# Substitutions in an antibody Fv against a RelE/ParE family toxin

The Fv covers a mostly helical face of its target, where arginines and lysines surround a hydrophobic patch that extends onto a neighbouring strand. The target is a type II toxin-antitoxin system RelE/ParE family toxin from unclassified Candidatus Bathyarchaeota.

Target: MNRKYRIEFTPRFRRRFKALSRDVQVRILRKVKLLQDDPYLGKPLRGEWRGIYSLRIGNFRVLYQLKDDCVFLLTVAHRKRIYQRQS

Starting design: VH: QVQLVESGGGVVRPGRSLRLSCAASGFTFSDYEMNWVRQAPGKGLEWVAYILDDGSRKYYRDSVKGRFTISRDDSKNTLYLQMNSLRTEDTAVYYCARDINEFNPSSGLLTYNDVWGLGTTVTVSS VL: DIVMTQSPLSLSVTPGEPASISCRSSQSVVDELGTTFLDWYLQKPGHSPQLLIYLLSNRYSGVPDRFSGSGSGTEYTLKISRVEAEDVGVYYCMQNFNQLETFGQGTKLEIK

All structures and effects described here are computed rather than measured. Binder residues are marked VH or VL and numbered sequentially along each chain, without an antibody numbering scheme. Each step starts from the best design so far and is compared with it.

## Step 1: VL D31W

Against the target, VL D31W is predicted to make a worse binder. The CDR-L1 aspartate rests against target Val26, and with tryptophan there the complex cannot be modelled reliably. The indole may be too large for the site, and the aspartate stays.

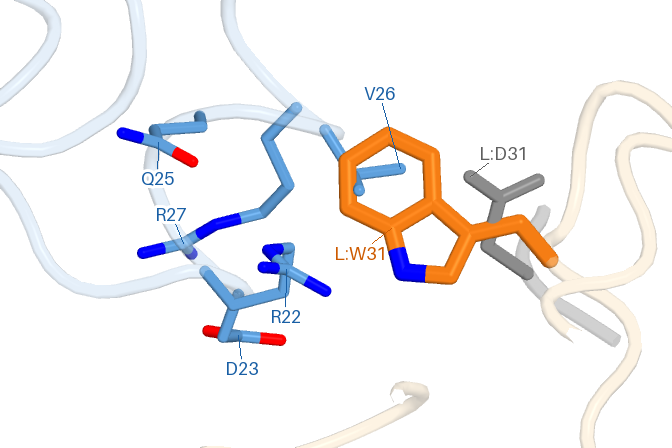
VL D31W overlaid on the earlier pose, with the old side chain gray, the new one orange and target residues, including Val26, blue. The close-ups each come from a single predicted structure, whose polar contacts are dashed; the discussion ignores those that don't recur across predictions.

## Step 2: VL F97I

Once VL F97I is introduced, the Fv is expected to bind more tightly. The CDR-L3 phenylalanine hydrogen-bonds through its backbone to target Arg22, whereas isoleucine only grazes that residue. The contacts do not explain the gain, but VL Ile97 is carried forward.

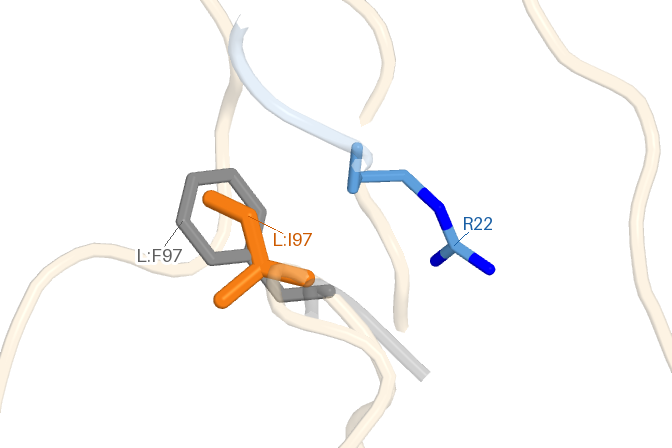
VL F97I beside target Arg22.

## Step 3: VL I97V

The VL I97V variant is predicted to bind about as well as the best design so far. Both side chains just brush target Arg22, so the extra carbon of isoleucine probably matters little. VL Ile97 remains.

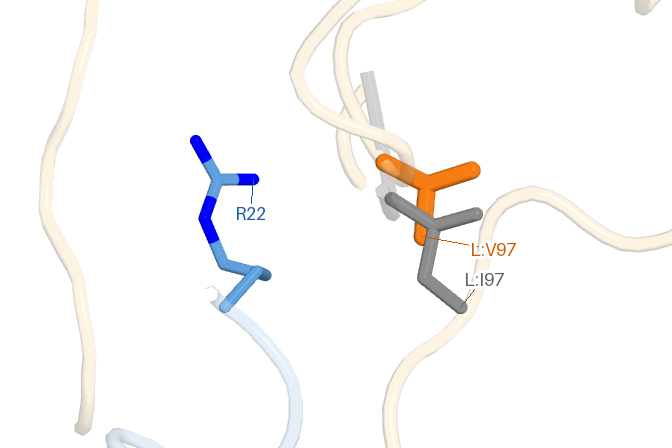
VL I97V beside target Arg22.

## Step 4: VH L109F

With VH L109F, computed binding stays roughly put. The CDR-H3 leucine lies against target Phe17, Arg22, Gln25 and Leu29, and phenylalanine adds Val26. However, VH Phe103 loses target Leu29 and VL Leu33 loses target Val26. The gain and losses may cancel, and leucine is kept.

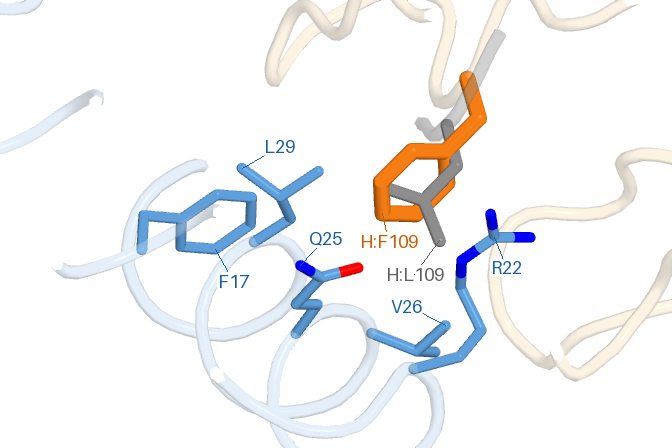
VH L109F among target Phe17, Arg22, Gln25, Val26 and Leu29.

## Step 5: VH L109A

In silico, VH L109A should lower affinity sharply. The leucine reaches target Phe17 and Leu29 in the hydrophobic patch, while alanine yields no dependable binding mode. A methyl group is presumably too short to fill that space, so leucine stays.

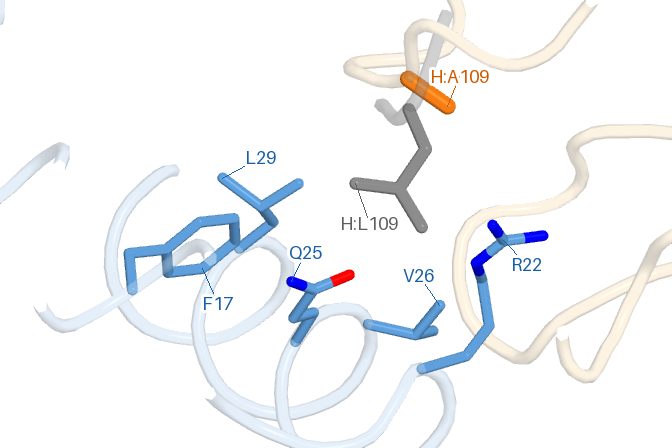
VH L109A overlaid on the earlier pose, near target Phe17 and Leu29.

## Step 6: VL Q99T

For VL Q99T, the model expects binding to fall steeply. The CDR-L3 glutamine leans on target Arg22, and with threonine the placement of the Fv becomes uncertain. The shorter, branched side chain may not reach the arginine. Glutamine is retained.

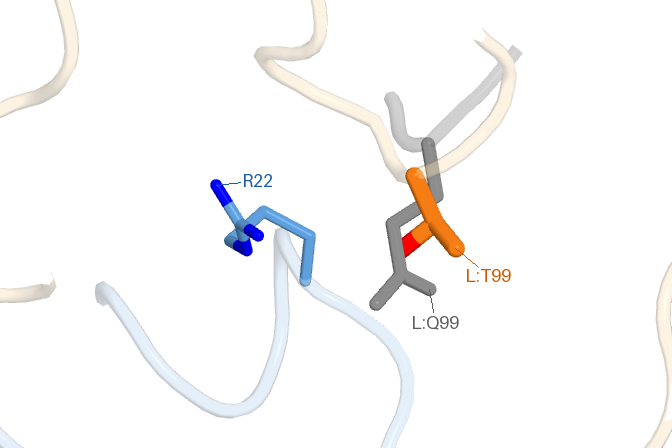
VL Q99T beside target Arg22.

## Step 7: VL L33Y

VL L33Y makes for a far better predicted binder. In CDR-L1, tyrosine keeps the leucine's contacts with target Val26, Leu29 and Arg30 and adds hydrogen bonds to the backbone of Leu29 and Arg30. Packing also appears elsewhere: VH Pro105 meets target Val32, VH Leu109 meets target Val26, and VL Glu32 settles against target Arg30.

Tyrosine probably suits this helix because its ring covers nonpolar surface while its hydroxyl engages the main chain. VL Tyr33 is carried forward.

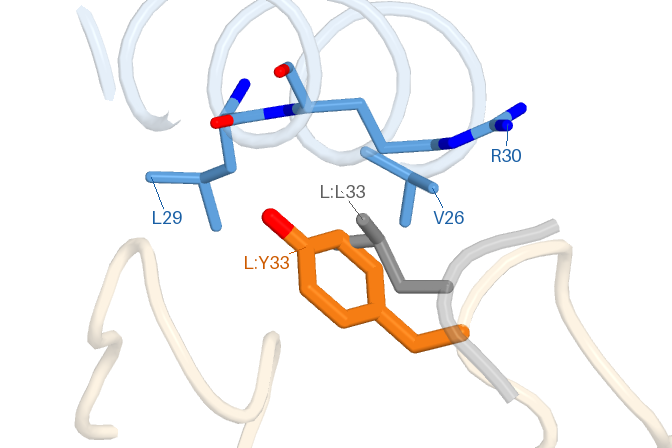
VL L33Y against target Val26, Leu29 and Arg30.

## Step 8: VH R57W

Once VH R57W is introduced, the Fv becomes a much weaker binder in the model. The CDR-H2 arginine touches target Ala19 and hydrogen-bonds to its backbone, whereas tryptophan gives no convincing complex. A rigid indole probably cannot place a donor where the flexible arginine does, and arginine stays.

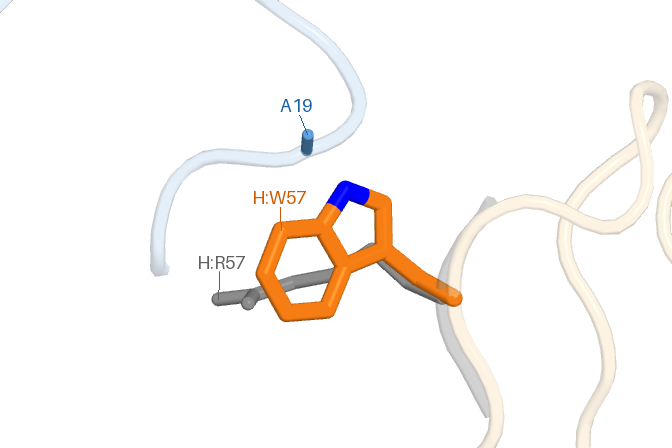
VH R57W overlaid on the earlier pose, near target Ala19.

## Step 9: VH L52Y

The VH L52Y variant is expected to bind far less tightly than the best design so far. This CDR-H2 leucine sits against target Lys18 and Ala19, and no reliable arrangement emerges with tyrosine. The larger ring may crowd the lysine and its salt bridges. Leucine is kept.

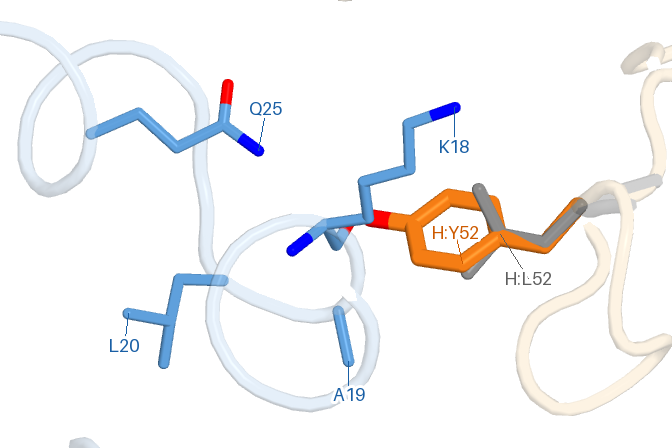
VH L52Y overlaid on the earlier pose, near target Lys18 and Ala19.

## Step 10: VH F103H

With VH F103H, predicted binding goes down a long way. The CDR-H3 phenylalanine nestles among target Phe9, Arg14, Phe17, Lys18 and Leu29, while the histidine variant cannot be placed with confidence. A smaller, polar ring is probably a poor match for this largely hydrophobic site, so phenylalanine remains.

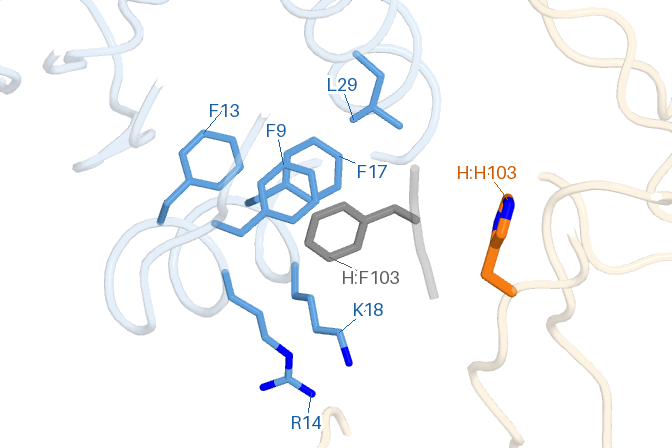
VH F103H overlaid on the earlier pose, near target Phe9, Phe17 and Leu29.

## Step 11: VH E33V

In silico, VH E33V should greatly reduce affinity. The CDR-H1 glutamate lies against target Lys18 and forms a salt bridge with it. Valine cannot pair with that charge, which may be why no dependable complex is found. Glutamate stays.

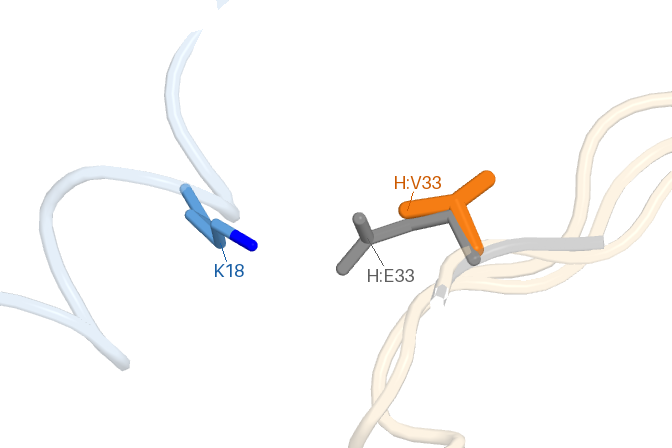
VH E33V overlaid on the earlier pose, near target Lys18.

## Step 12: VH D54Q

For VH D54Q, the model expects a large fall in binding. The CDR-H2 aspartate contacts target Arg15, and glutamine leaves the binding mode unresolved. No salt bridge is modelled here, but a short acidic side chain plausibly suits the basic surroundings. Aspartate is retained.

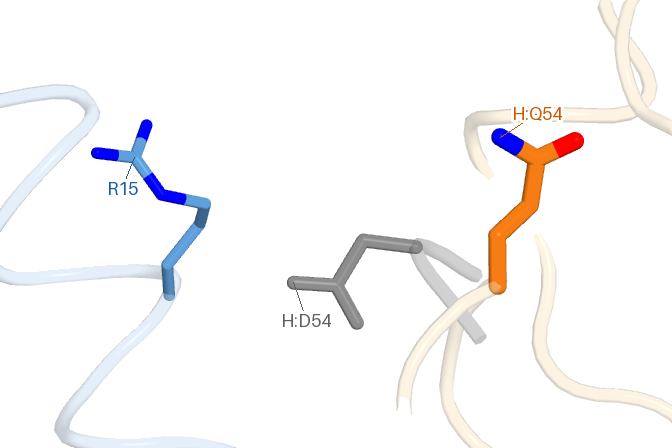
VH D54Q overlaid on the earlier pose, near target Arg15.

## Step 13: VH N101F

Against the target, VH N101F is predicted to make a better binder. The CDR-H3 asparagine hydrogen-bonds through its backbone to target Lys18, and phenylalanine packs against that lysine instead. Meanwhile, VH Phe103 loses target Lys18 and VH Leu109 loses target Arg22.

A ring against the aliphatic part of the lysine may be worth more than the contacts given up. VH Phe101 is carried forward.

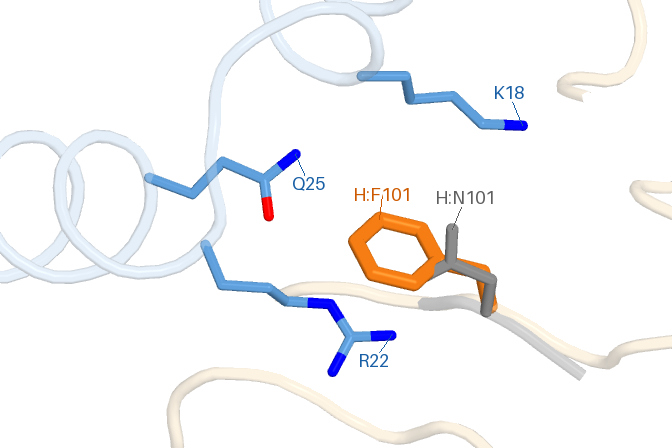
VH N101F near target Lys18, Arg22 and Gln25.

## Step 14: VH L109E

Once VH L109E is introduced, predicted binding becomes far weaker. The leucine now rests on target Phe17 and Val26, and glutamate produces no trustworthy complex. The likely cost is burying a carboxylate against nonpolar side chains, even on so basic a target. Leucine stays.

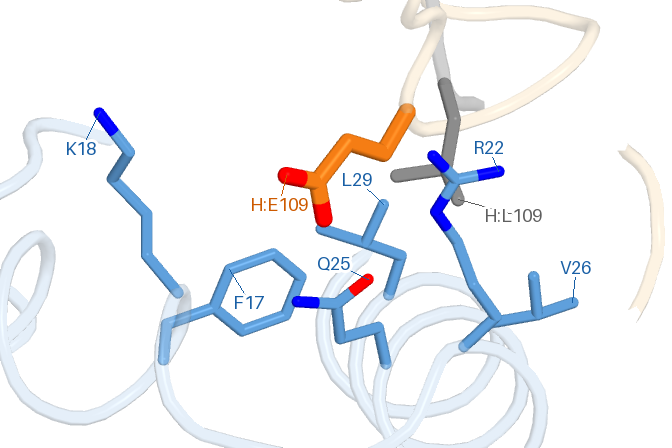
VH L109E overlaid on the earlier pose, near target Phe17 and Val26.

## Step 15: VH L109F

In the present background, the VH L109F variant is predicted to bind far less tightly than the best design so far. Phenylalanine keeps target Phe17 and Val26 and adds Arg22, Gln25 and Leu29, while VL Glu32 gains target Val26. These added contacts do not explain the drop.

The same substitution is about neutral in step 4, before VL L33Y and VH N101F. Those larger side chains may leave less room for another ring, although neither is isolated as the cause. Leucine is kept.

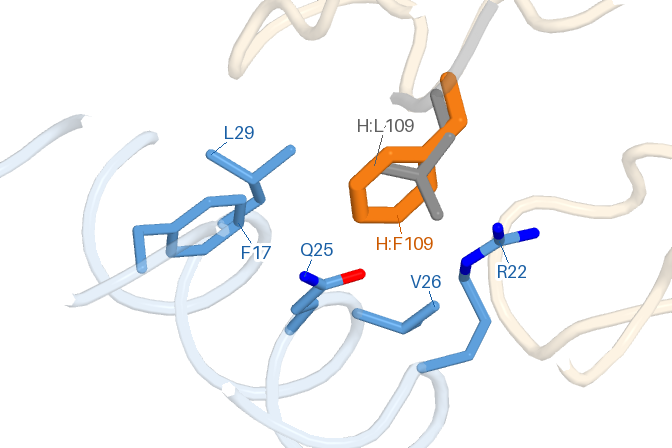
VH L109F among target Phe17, Arg22, Gln25, Val26 and Leu29.

## Step 16: VH G108V

With VH G108V, computed binding goes down sharply. The CDR-H3 glycine only skims target Leu29, yet the valine variant has no well-defined placement. Valine may crowd the helix or prevent a loop conformation that glycine allows, and glycine remains.

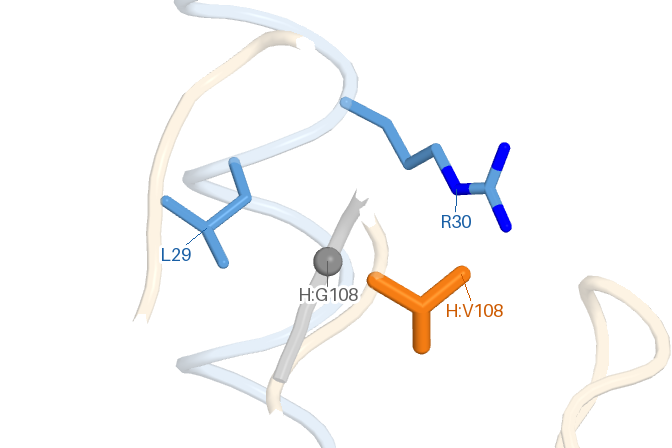
VH G108V overlaid on no other variant, near target Leu29 and Arg30.

## The final design: VH N101F with VL L33Y/F97I

The best design overall combines VH N101F with VL L33Y/F97I and is predicted to bind far better than the start.

Final design: VH: QVQLVESGGGVVRPGRSLRLSCAASGFTFSDYEMNWVRQAPGKGLEWVAYILDDGSRKYYRDSVKGRFTISRDDSKNTLYLQMNSLRTEDTAVYYCARDIFEFNPSSGLLTYNDVWGLGTTVTVSS VL: DIVMTQSPLSLSVTPGEPASISCRSSQSVVDEYGTTFLDWYLQKPGHSPQLLIYLLSNRYSGVPDRFSGSGSGTEYTLKISRVEAEDVGVYYCMQNINQLETFGQGTKLEIK

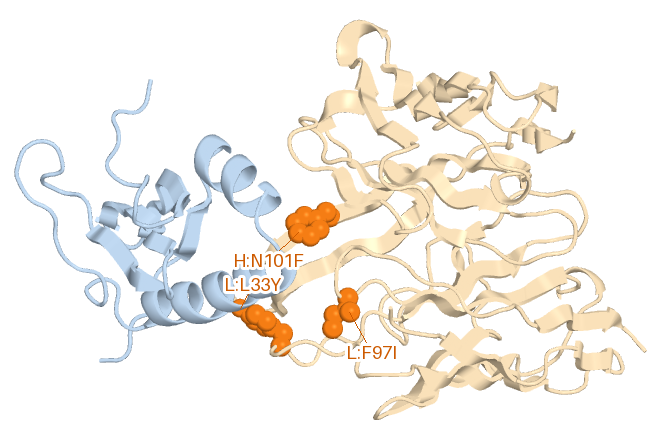
The final complex, with the target pale blue, the binder pale orange and the side chains of VH N101F and VL L33Y/F97I as orange spheres.

## What this target wants from a binder

The predictions favor nonpolar CDR-H3 side chains over the hydrophobic patch. VH Phe103 covers target Phe9, Phe17 and Leu29, VH Pro105 reaches target Ile7 and Val32, and VH Leu109 spans target Phe17 and Val26. Beside them, they favor tyrosine at VL 33, which both packs against the helix and hydrogen-bonds to its backbone.

Around the basic rim, they favor charge pairing together with packing. Target Lys18 forms salt bridges with VH Glu33 and VH Asp53 and is flanked by VH Leu52 and the aromatic VH Phe101. VL Glu32 pairs with target Arg30, and VH Arg57 holds the backbone of target Ala19. Target Arg22 meets VL Gln99 and, in the final model, the backbones of VL Asn96 and VL Ile97. At VL 97, a branched aliphatic residue is preferred to phenylalanine.

The predictions argue against removing the acids at VH 33 and VH 54, shortening VL Gln99, placing histidine at VH 103, or making VH 109 small or acidic. They also disfavor large rings at VL 31, VH 52 and VH 57, and valine in place of VH Gly108. Tolerance for bulk depends on the rest of the design: with VL Tyr33 and VH Phe101 in place, VH 109 is best left as leucine.